A tryptophan, its broad ring set among leucines and valines, is the most distinctive residue of a largely helical site on the target, a DUF6099 family protein from Streptomyces sp.

The target sequence is: MDAVPLIEDTRKALAHSKEAPEIVTEAWQAQALAEAVGIHLVMTGPVEVRVQAGALRETSGRACHSLRGSGQRADGARAARLTGIRDPLSALHGLGGLLNEAWGALVRVAV

The starting design, a 78-residue minibinder, is: MSAEAREILRRAKRRFPEAGTPTGLRLARKTDRVLDDIDDDDDDDDDTELEAKIIAMLHFLRELRREAERILKRVRRR

In silico complex, binder last:
């Protein structure tokens, strides 16, 4: 499955999440998608982005590992369905939006 | 709560006020309260654990947003 619909599905689920545990679940899913995008960009992306894509992969991997168990869903991790990135620009734009929305949702339940 | 988790929270506390915003300062104070609760080993309830997870996620999401933006800018320059 392409990255864009997976990111869109997570943004929708996050927008419908009202309570802190639900928001934490979708925020973990966002981190896992960041890792999957990072991996694919390291492997198949332009040479110019490989160092930065490697950094994204590493940071998101640490986040997912440190917080494992937080993103449990009945249908598993959405990132596991990622097979490719059709348009890196659209995927990165969507990922940035998702990460920003996860930040905002977590801030609202933290304060 | 592990020493690694405490270190993540201490880093988050230092980084949240960097913009000088009221939200950043509130997050730093919240992180202090959670760290105090964690340092008392007999205060291990589900609410404290959830709050620590939220703070750790905020720490990671801050860096991930920046990293994704850097990649996006490089893709656009091609």
């Amino acid at each position: 499955m392409d990255a864009v619909p997976l990111i869109e599905d997570t943004r929708k689920a996050l927008a419908h999440s009202k309570e802190a545990p639900e928001i934490v679940t979708e925020a973990w899913q966002a981190q896992a998608l960041a890792e999957a995008v990072g991996i694919h960009l390291v492997m198949t992306g332009p040479v110019e982005v490989r160092v930065q894509a490697g950094a994204l992969r590493e940071t998101s991997g640490r986040a997912c590992h440190s917080l494992r168990g937080s993103g449990q869903r009945a249908d598993g991790a959405r990132a596991a369905r990622l097979t490719g990135i059709r348009d890196p620009l659209s995927a990165l734009h969507g990922l940035g939006g998702l990460l920003n929305e996860a930040w905002g949702a977590l801030v609202r339940v933290a304060v | 709560m592990s020493a690694e988790a405490r270190e993540i929270l201490r880093r988050a506390k230092r980084r949240f006020p960097e913009a000088g915003t009221p939200t950043g300062l509130r997050l730093a104070r919240k992180t202090d309260r959670v760290l105090d609760d964690i340092d008392d080993d007999d205060d291990d309830d589900d609410d404290t654990e959830l709050e620590a997870k939220i703070i750790a996620m905020l720490h990671f999401l801050r860096e991930l947003r920046r990293e994704a933006e850097r990649i996006l800018k490089r893709v656009r320059r091609r």

All structures and binding outcomes here are computed predictions, not measurements. The binder meets the site, including that tryptophan, target W103, mainly through its third helix. Each step makes substitutions in the parent, the best binder so far.

Q: Is predicted binding gained or reduced with L27F+L50A+E67D?

A: Greatly reduced. Binder position 27 gives up target V111, and A50 no longer reaches target P21. The shorter D67 keeps target L56 but loses A55 and the hydrogen bond to T59. Lost reach is a plausible cause, though the three substitutions cannot be judged separately.

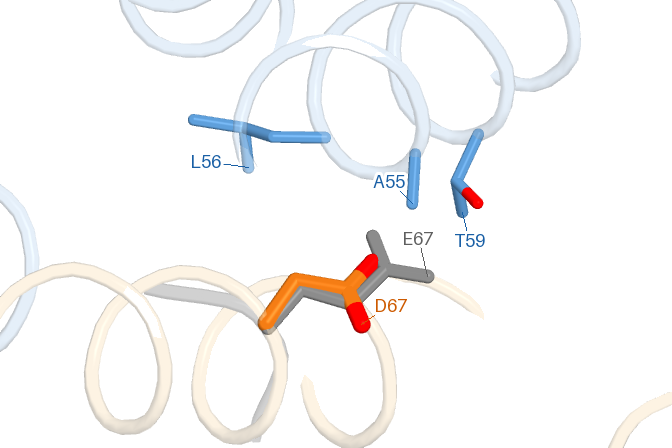
E67D beside target A55, L56 and T59, with the old side chain gray, the new one orange and target residues blue. The close-ups each come from a single predicted structure, whose polar contacts are dashed; the text follows the consensus of the predictions, so the two can differ.

Q: Does F16L+K53R raise, lower or preserve modelled binding?

A: It lowers it. Binder R53 adds contact with target V24 and a hydrogen bond to the backbone of target L67, but binder position 16 leaves target W103. Removing the phenylalanine may cost more than the arginine returns.

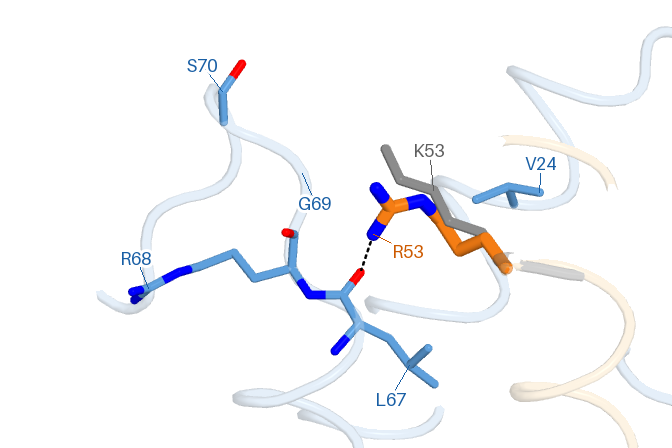
K53R with target V24, L67 and S70.

Q: Is the L61I variant expected to gain or lose affinity?

A: It gains predicted affinity and becomes the parent. In the middle of helix 3, binder position 61 stays against target W103 and trades A102 for L99, while binder I54 picks up target A110. Isoleucine is the same size as leucine but branches nearer the backbone, so the benefit probably comes from shape.

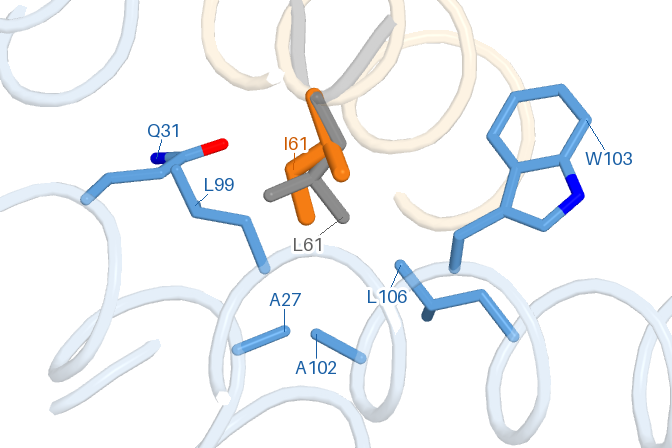
L61I among target L99, A102 and W103.

Q: Is computed binding gained or reduced with L64I+E67L?

A: Gained, and both substitutions are carried forward. Binder I64 keeps target Q31, S60 and L99 while releasing T59. Binder L67 covers target A55, L56 and T59 as the glutamate did, without its hydrogen bond. This mostly nonpolar patch may prefer leucine to a partly buried charge, but either substitution could account for the gain.

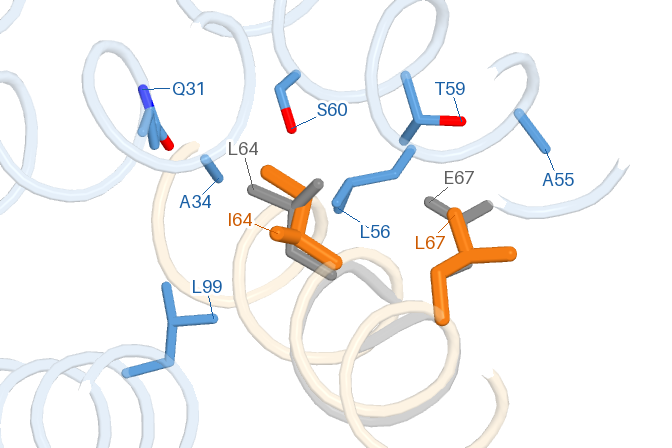
L64I+E67L with target Q31, A55, L56, T59, S60 and L99.

Q: Does R78L raise, lower or preserve predicted binding?

A: It lowers it. The binder's last residue still lies against target P46 and touches E48, but leucine cannot form arginine's salt bridge. Offering a hydrocarbon to an acidic side chain is the likely cost.

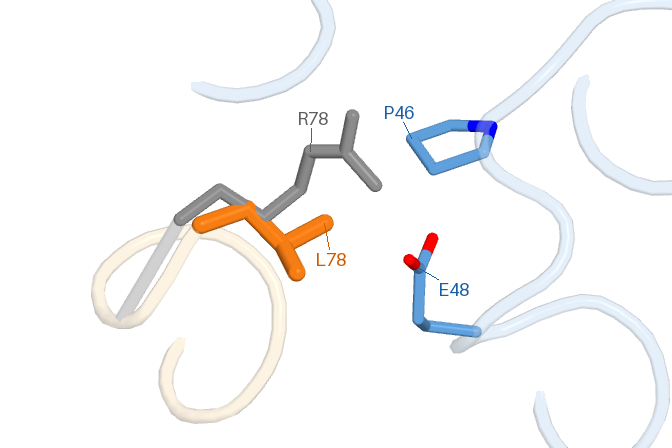
R78L beside target P46 and E48.

Q: Does the I8R+A56S+R65W variant gain or lose modelled affinity?

A: It loses a great deal. Binder W65 preserves the contacts with target L99 and N100, hydrogen bond included, and adds G96. Binder positions 8 and 56 had little contact to lose, although F16 slips off target W103. The contacts do not readily explain so large a drop.

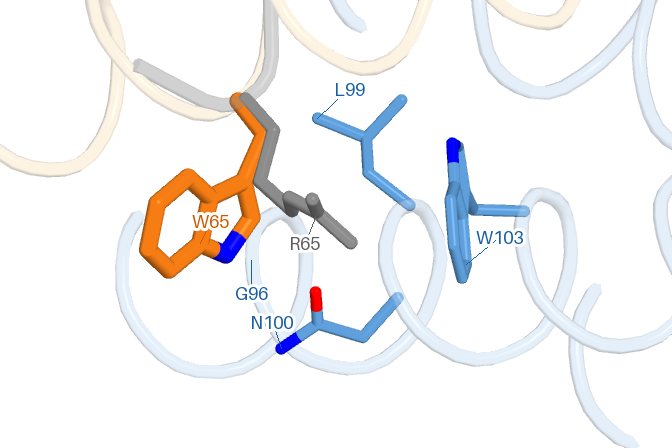
R65W with target G96, L99, N100 and W103.

Q: Is predicted binding gained or reduced with F16Y+E63K+R78N?

A: Sharply reduced. Binder K63 settles against target T59, but Y16 has no lasting hold on target W103, and the neutral N78 meets target E48 without a salt bridge. Positions 16 and 78 both figured in earlier losses, and either may contribute here.

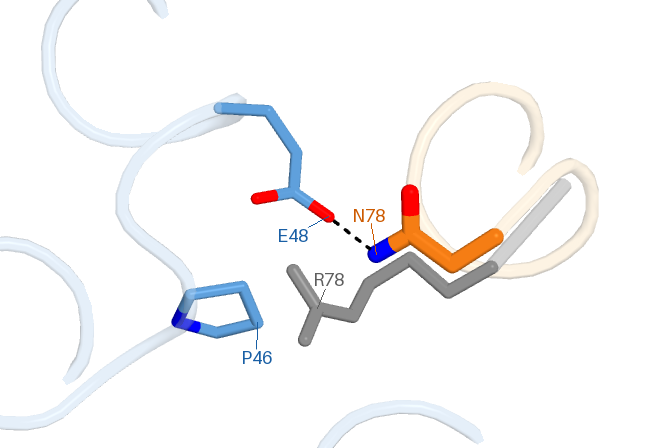
R78N beside target P46 and E48.

Q: Does I61T+A68L+R70Q raise, lower or preserve computed binding?

A: It roughly preserves it, and the parent stays. The smaller, more polar binder T61 retains target L99 and W103 but loses Q31. Binder L68 rests against target L56, L95 and L99, which alanine only grazed, and position 70 remains at the fringe of target Q52. A loss at 61 and a gain at 68 may cancel, or neither may matter much.

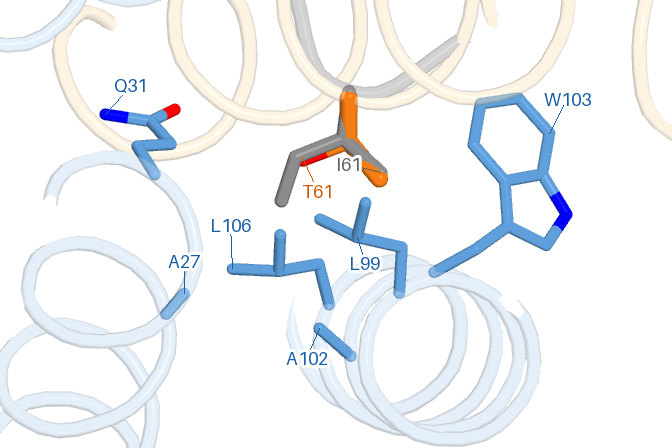
I61T among target Q31, L99 and W103.

Q: Is the I64V variant predicted to gain or lose affinity?

A: To lose it. Binder V64 keeps target S60 and L99 but exchanges Q31 for T59, and binder F60 comes away from target S66. Valine has isoleucine's branching with one carbon fewer, which suggests that this pocket needs the extra volume.

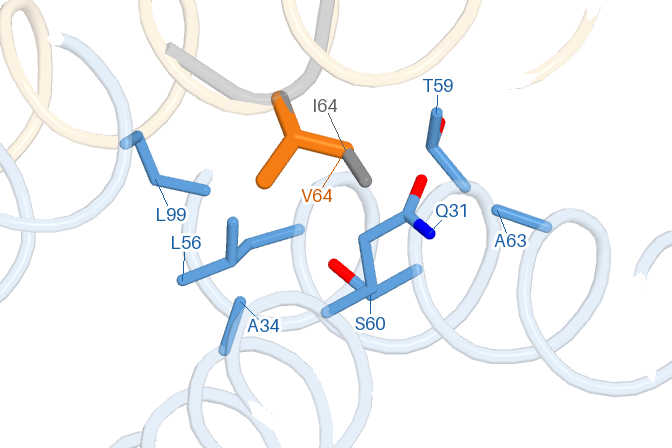
I64V among target Q31, T59, S60 and L99.

Q: Is modelled binding gained or reduced with F16L+A56G+F60M?

A: Heavily reduced. Binder L16 again misses target W103, and M60 holds target A63 and L67 but not S66. Binder R11 also ends up near the like-charged target R62. Binder G56, like the alanine before it, only brushes target L67, but glycine may loosen the helix. Any of these could contribute.

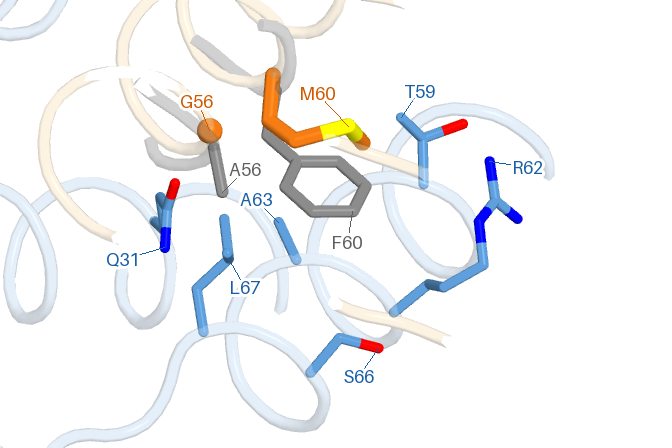
A56G+F60M with target R62, A63, S66 and L67.

Q: Does A68V raise, lower or preserve expected binding?

A: It about preserves it, so the parent keeps alanine. Binder V68 makes firmer contact with target L56 and L95, while binder L72 shifts from target L89 to H93 and binder R78 loses its salt bridge. Better local packing may be offset by these changes farther along the chain.

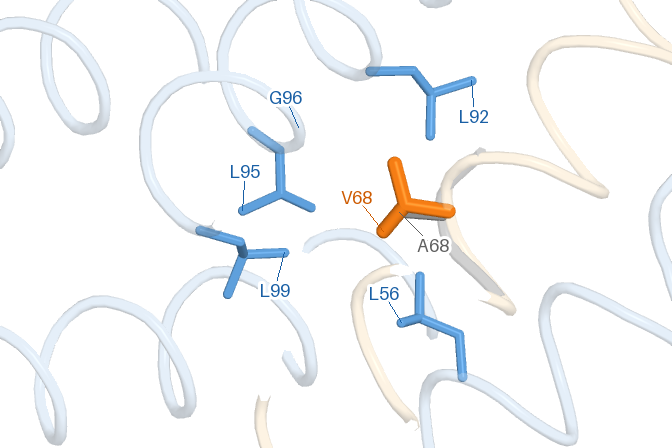
A68V facing target L56, L92, L95 and L99.

Q: Does the F16L+M57H variant gain or lose predicted affinity?

A: It loses by a wide margin. Binder H57 keeps target A27, W28, L67 and L106, drops V24 and forms a hydrogen bond to Q31. Binder K53 and I54 also leave target V24, and position 16 parts from target W103. Because F16L has accompanied losses before, this step cannot convict the histidine.

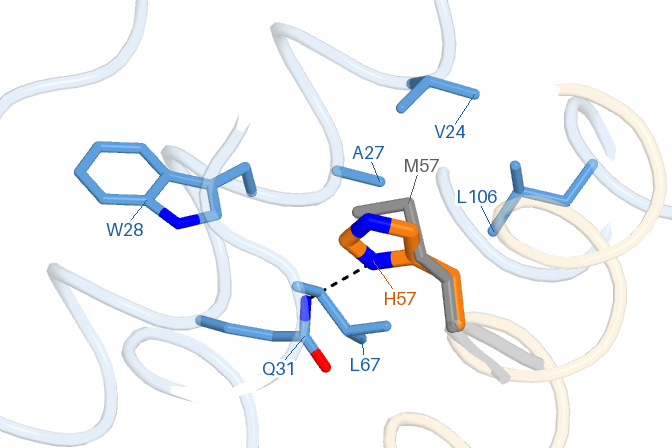
M57H among target V24, A27, W28, Q31, L67 and L106.

Q: Is computed binding gained or reduced with K30F+L58G+F60I?

A: Greatly reduced. Binder F30 moves onto target A110, but G58 surrenders nearly all of leucine's contact with target W103, L106 and V107. Binder I60 merely skims the surface where phenylalanine covered target A63, S66 and L67. Stripping nonpolar bulk from the center of the interface is the likeliest explanation.

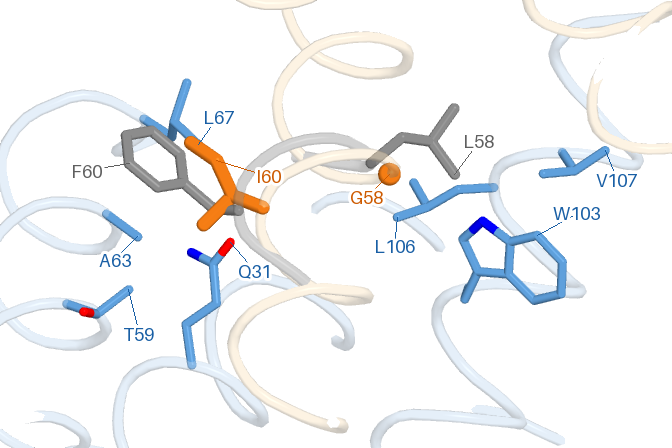
L58G+F60I with target A63, L67, W103, L106 and V107.

Q: Does K13R+P17V+M57H raise, lower or preserve predicted binding?

A: It raises it, and all three enter the parent. Binder positions 13 and 17, in helix 1, have no stable target contact before or after. Binder H57 keeps target A27, L67 and L106 but loses V24 and W28. Binder A56 and I61 gain target L67 and A27 respectively, while binder F16 loosens from target W103.

The contacts give no clear reason for the improvement, though replacing a proline might steady helix 1. Histidine is evidently acceptable at 57 in this setting, which shifts suspicion for the F16L+M57H loss toward F16L.

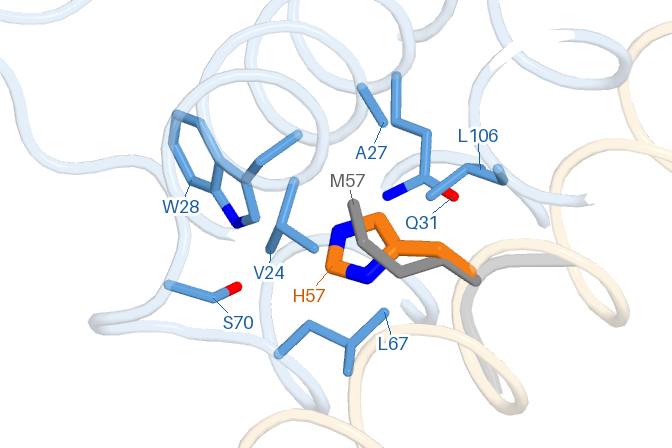
M57H with target A27, L67, S70 and L106.

Q: Does the F16L+D46E+L67E variant gain or lose modelled affinity?

A: It loses severely. Binder position 46 remains clear of the target, and position 16 had only a faint touch on target W103 to give up. Binder E67 still covers target A55, L56 and T59 and adds a hydrogen bond to Q52. That bond may not repay burying a charge, and F16 may also matter to the binder's own fold.

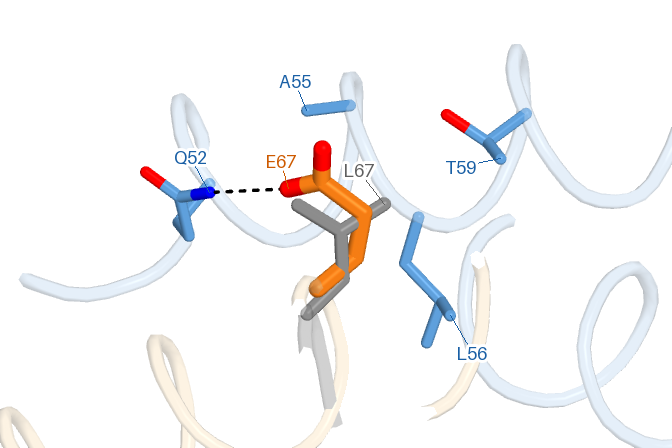
L67E beside target Q52, A55, L56 and T59.

Q: Is predicted binding gained or reduced with A68V+L72W?

A: Neither; it is about unchanged, and the parent stands. Binder V68 nestles among target L56, L92, L95 and L99, while binder W72 meets the same target L89, L92 and H93 as leucine did. As before, extra bulk in this region appears tolerated but unrewarded.

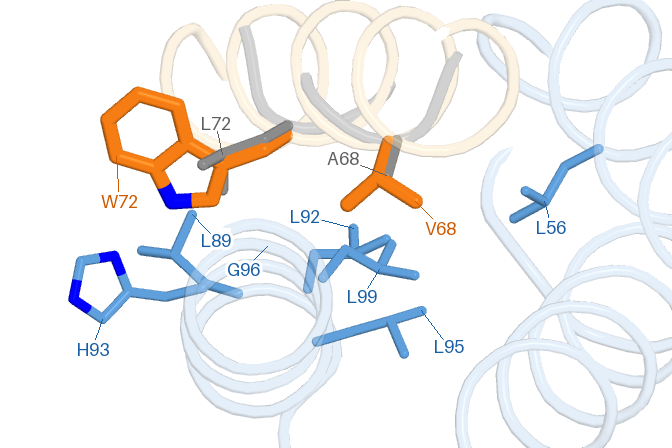
A68V+L72W with target L56, L89, L92, H93, L95 and L99.

The best design carries K13R+P17V+M57H+L61I+L64I+E67L. It is predicted to bind far better than the start, and its interface is modelled with confidence.

Its sequence is: MSAEAREILRRARRRFVEAGTPTGLRLARKTDRVLDDIDDDDDDDDDTELEAKIIAHLHFIREIRRLAERILKRVRRR

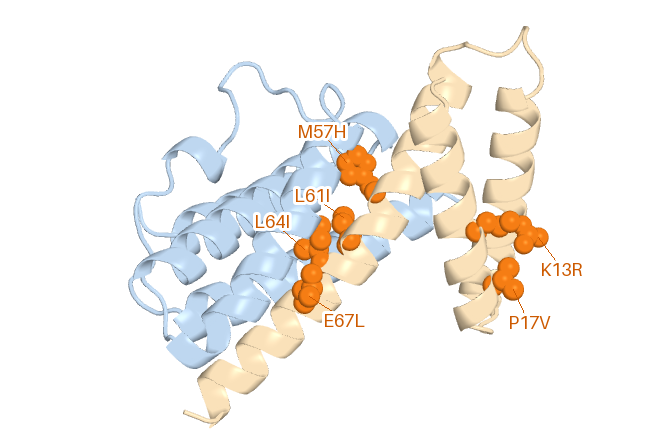
The final complex, with the target pale blue, the binder pale orange and side chains that differ from the start as orange spheres.

The predictions favor a long binder helix with a closely fitted nonpolar face. The clearest evidence, from single substitutions, supports isoleucine over leucine at 61, against target L99 and W103; isoleucine over valine at 64, against target Q31, S60 and L99; and arginine over leucine at 78, beside target E48.

Combined steps suggest leucine at binder position 67 for target A55, L56 and T59, leucine at 58 for target W103, L106 and V107, and phenylalanine at 60 for target A63, S66 and L67. Binder F16 seems worth keeping, since every step replacing it lowers predicted binding, though none tests it alone. Position 57 can hold methionine or, in a suitable setting, histidine.

Enlarging binder positions 68 and 72 brings no clear predicted benefit. The changes to avoid appear to be an acidic residue at 67, glycine in the binding helix, smaller side chains at 58, 60 and 64, and loss of the positive charge at 78.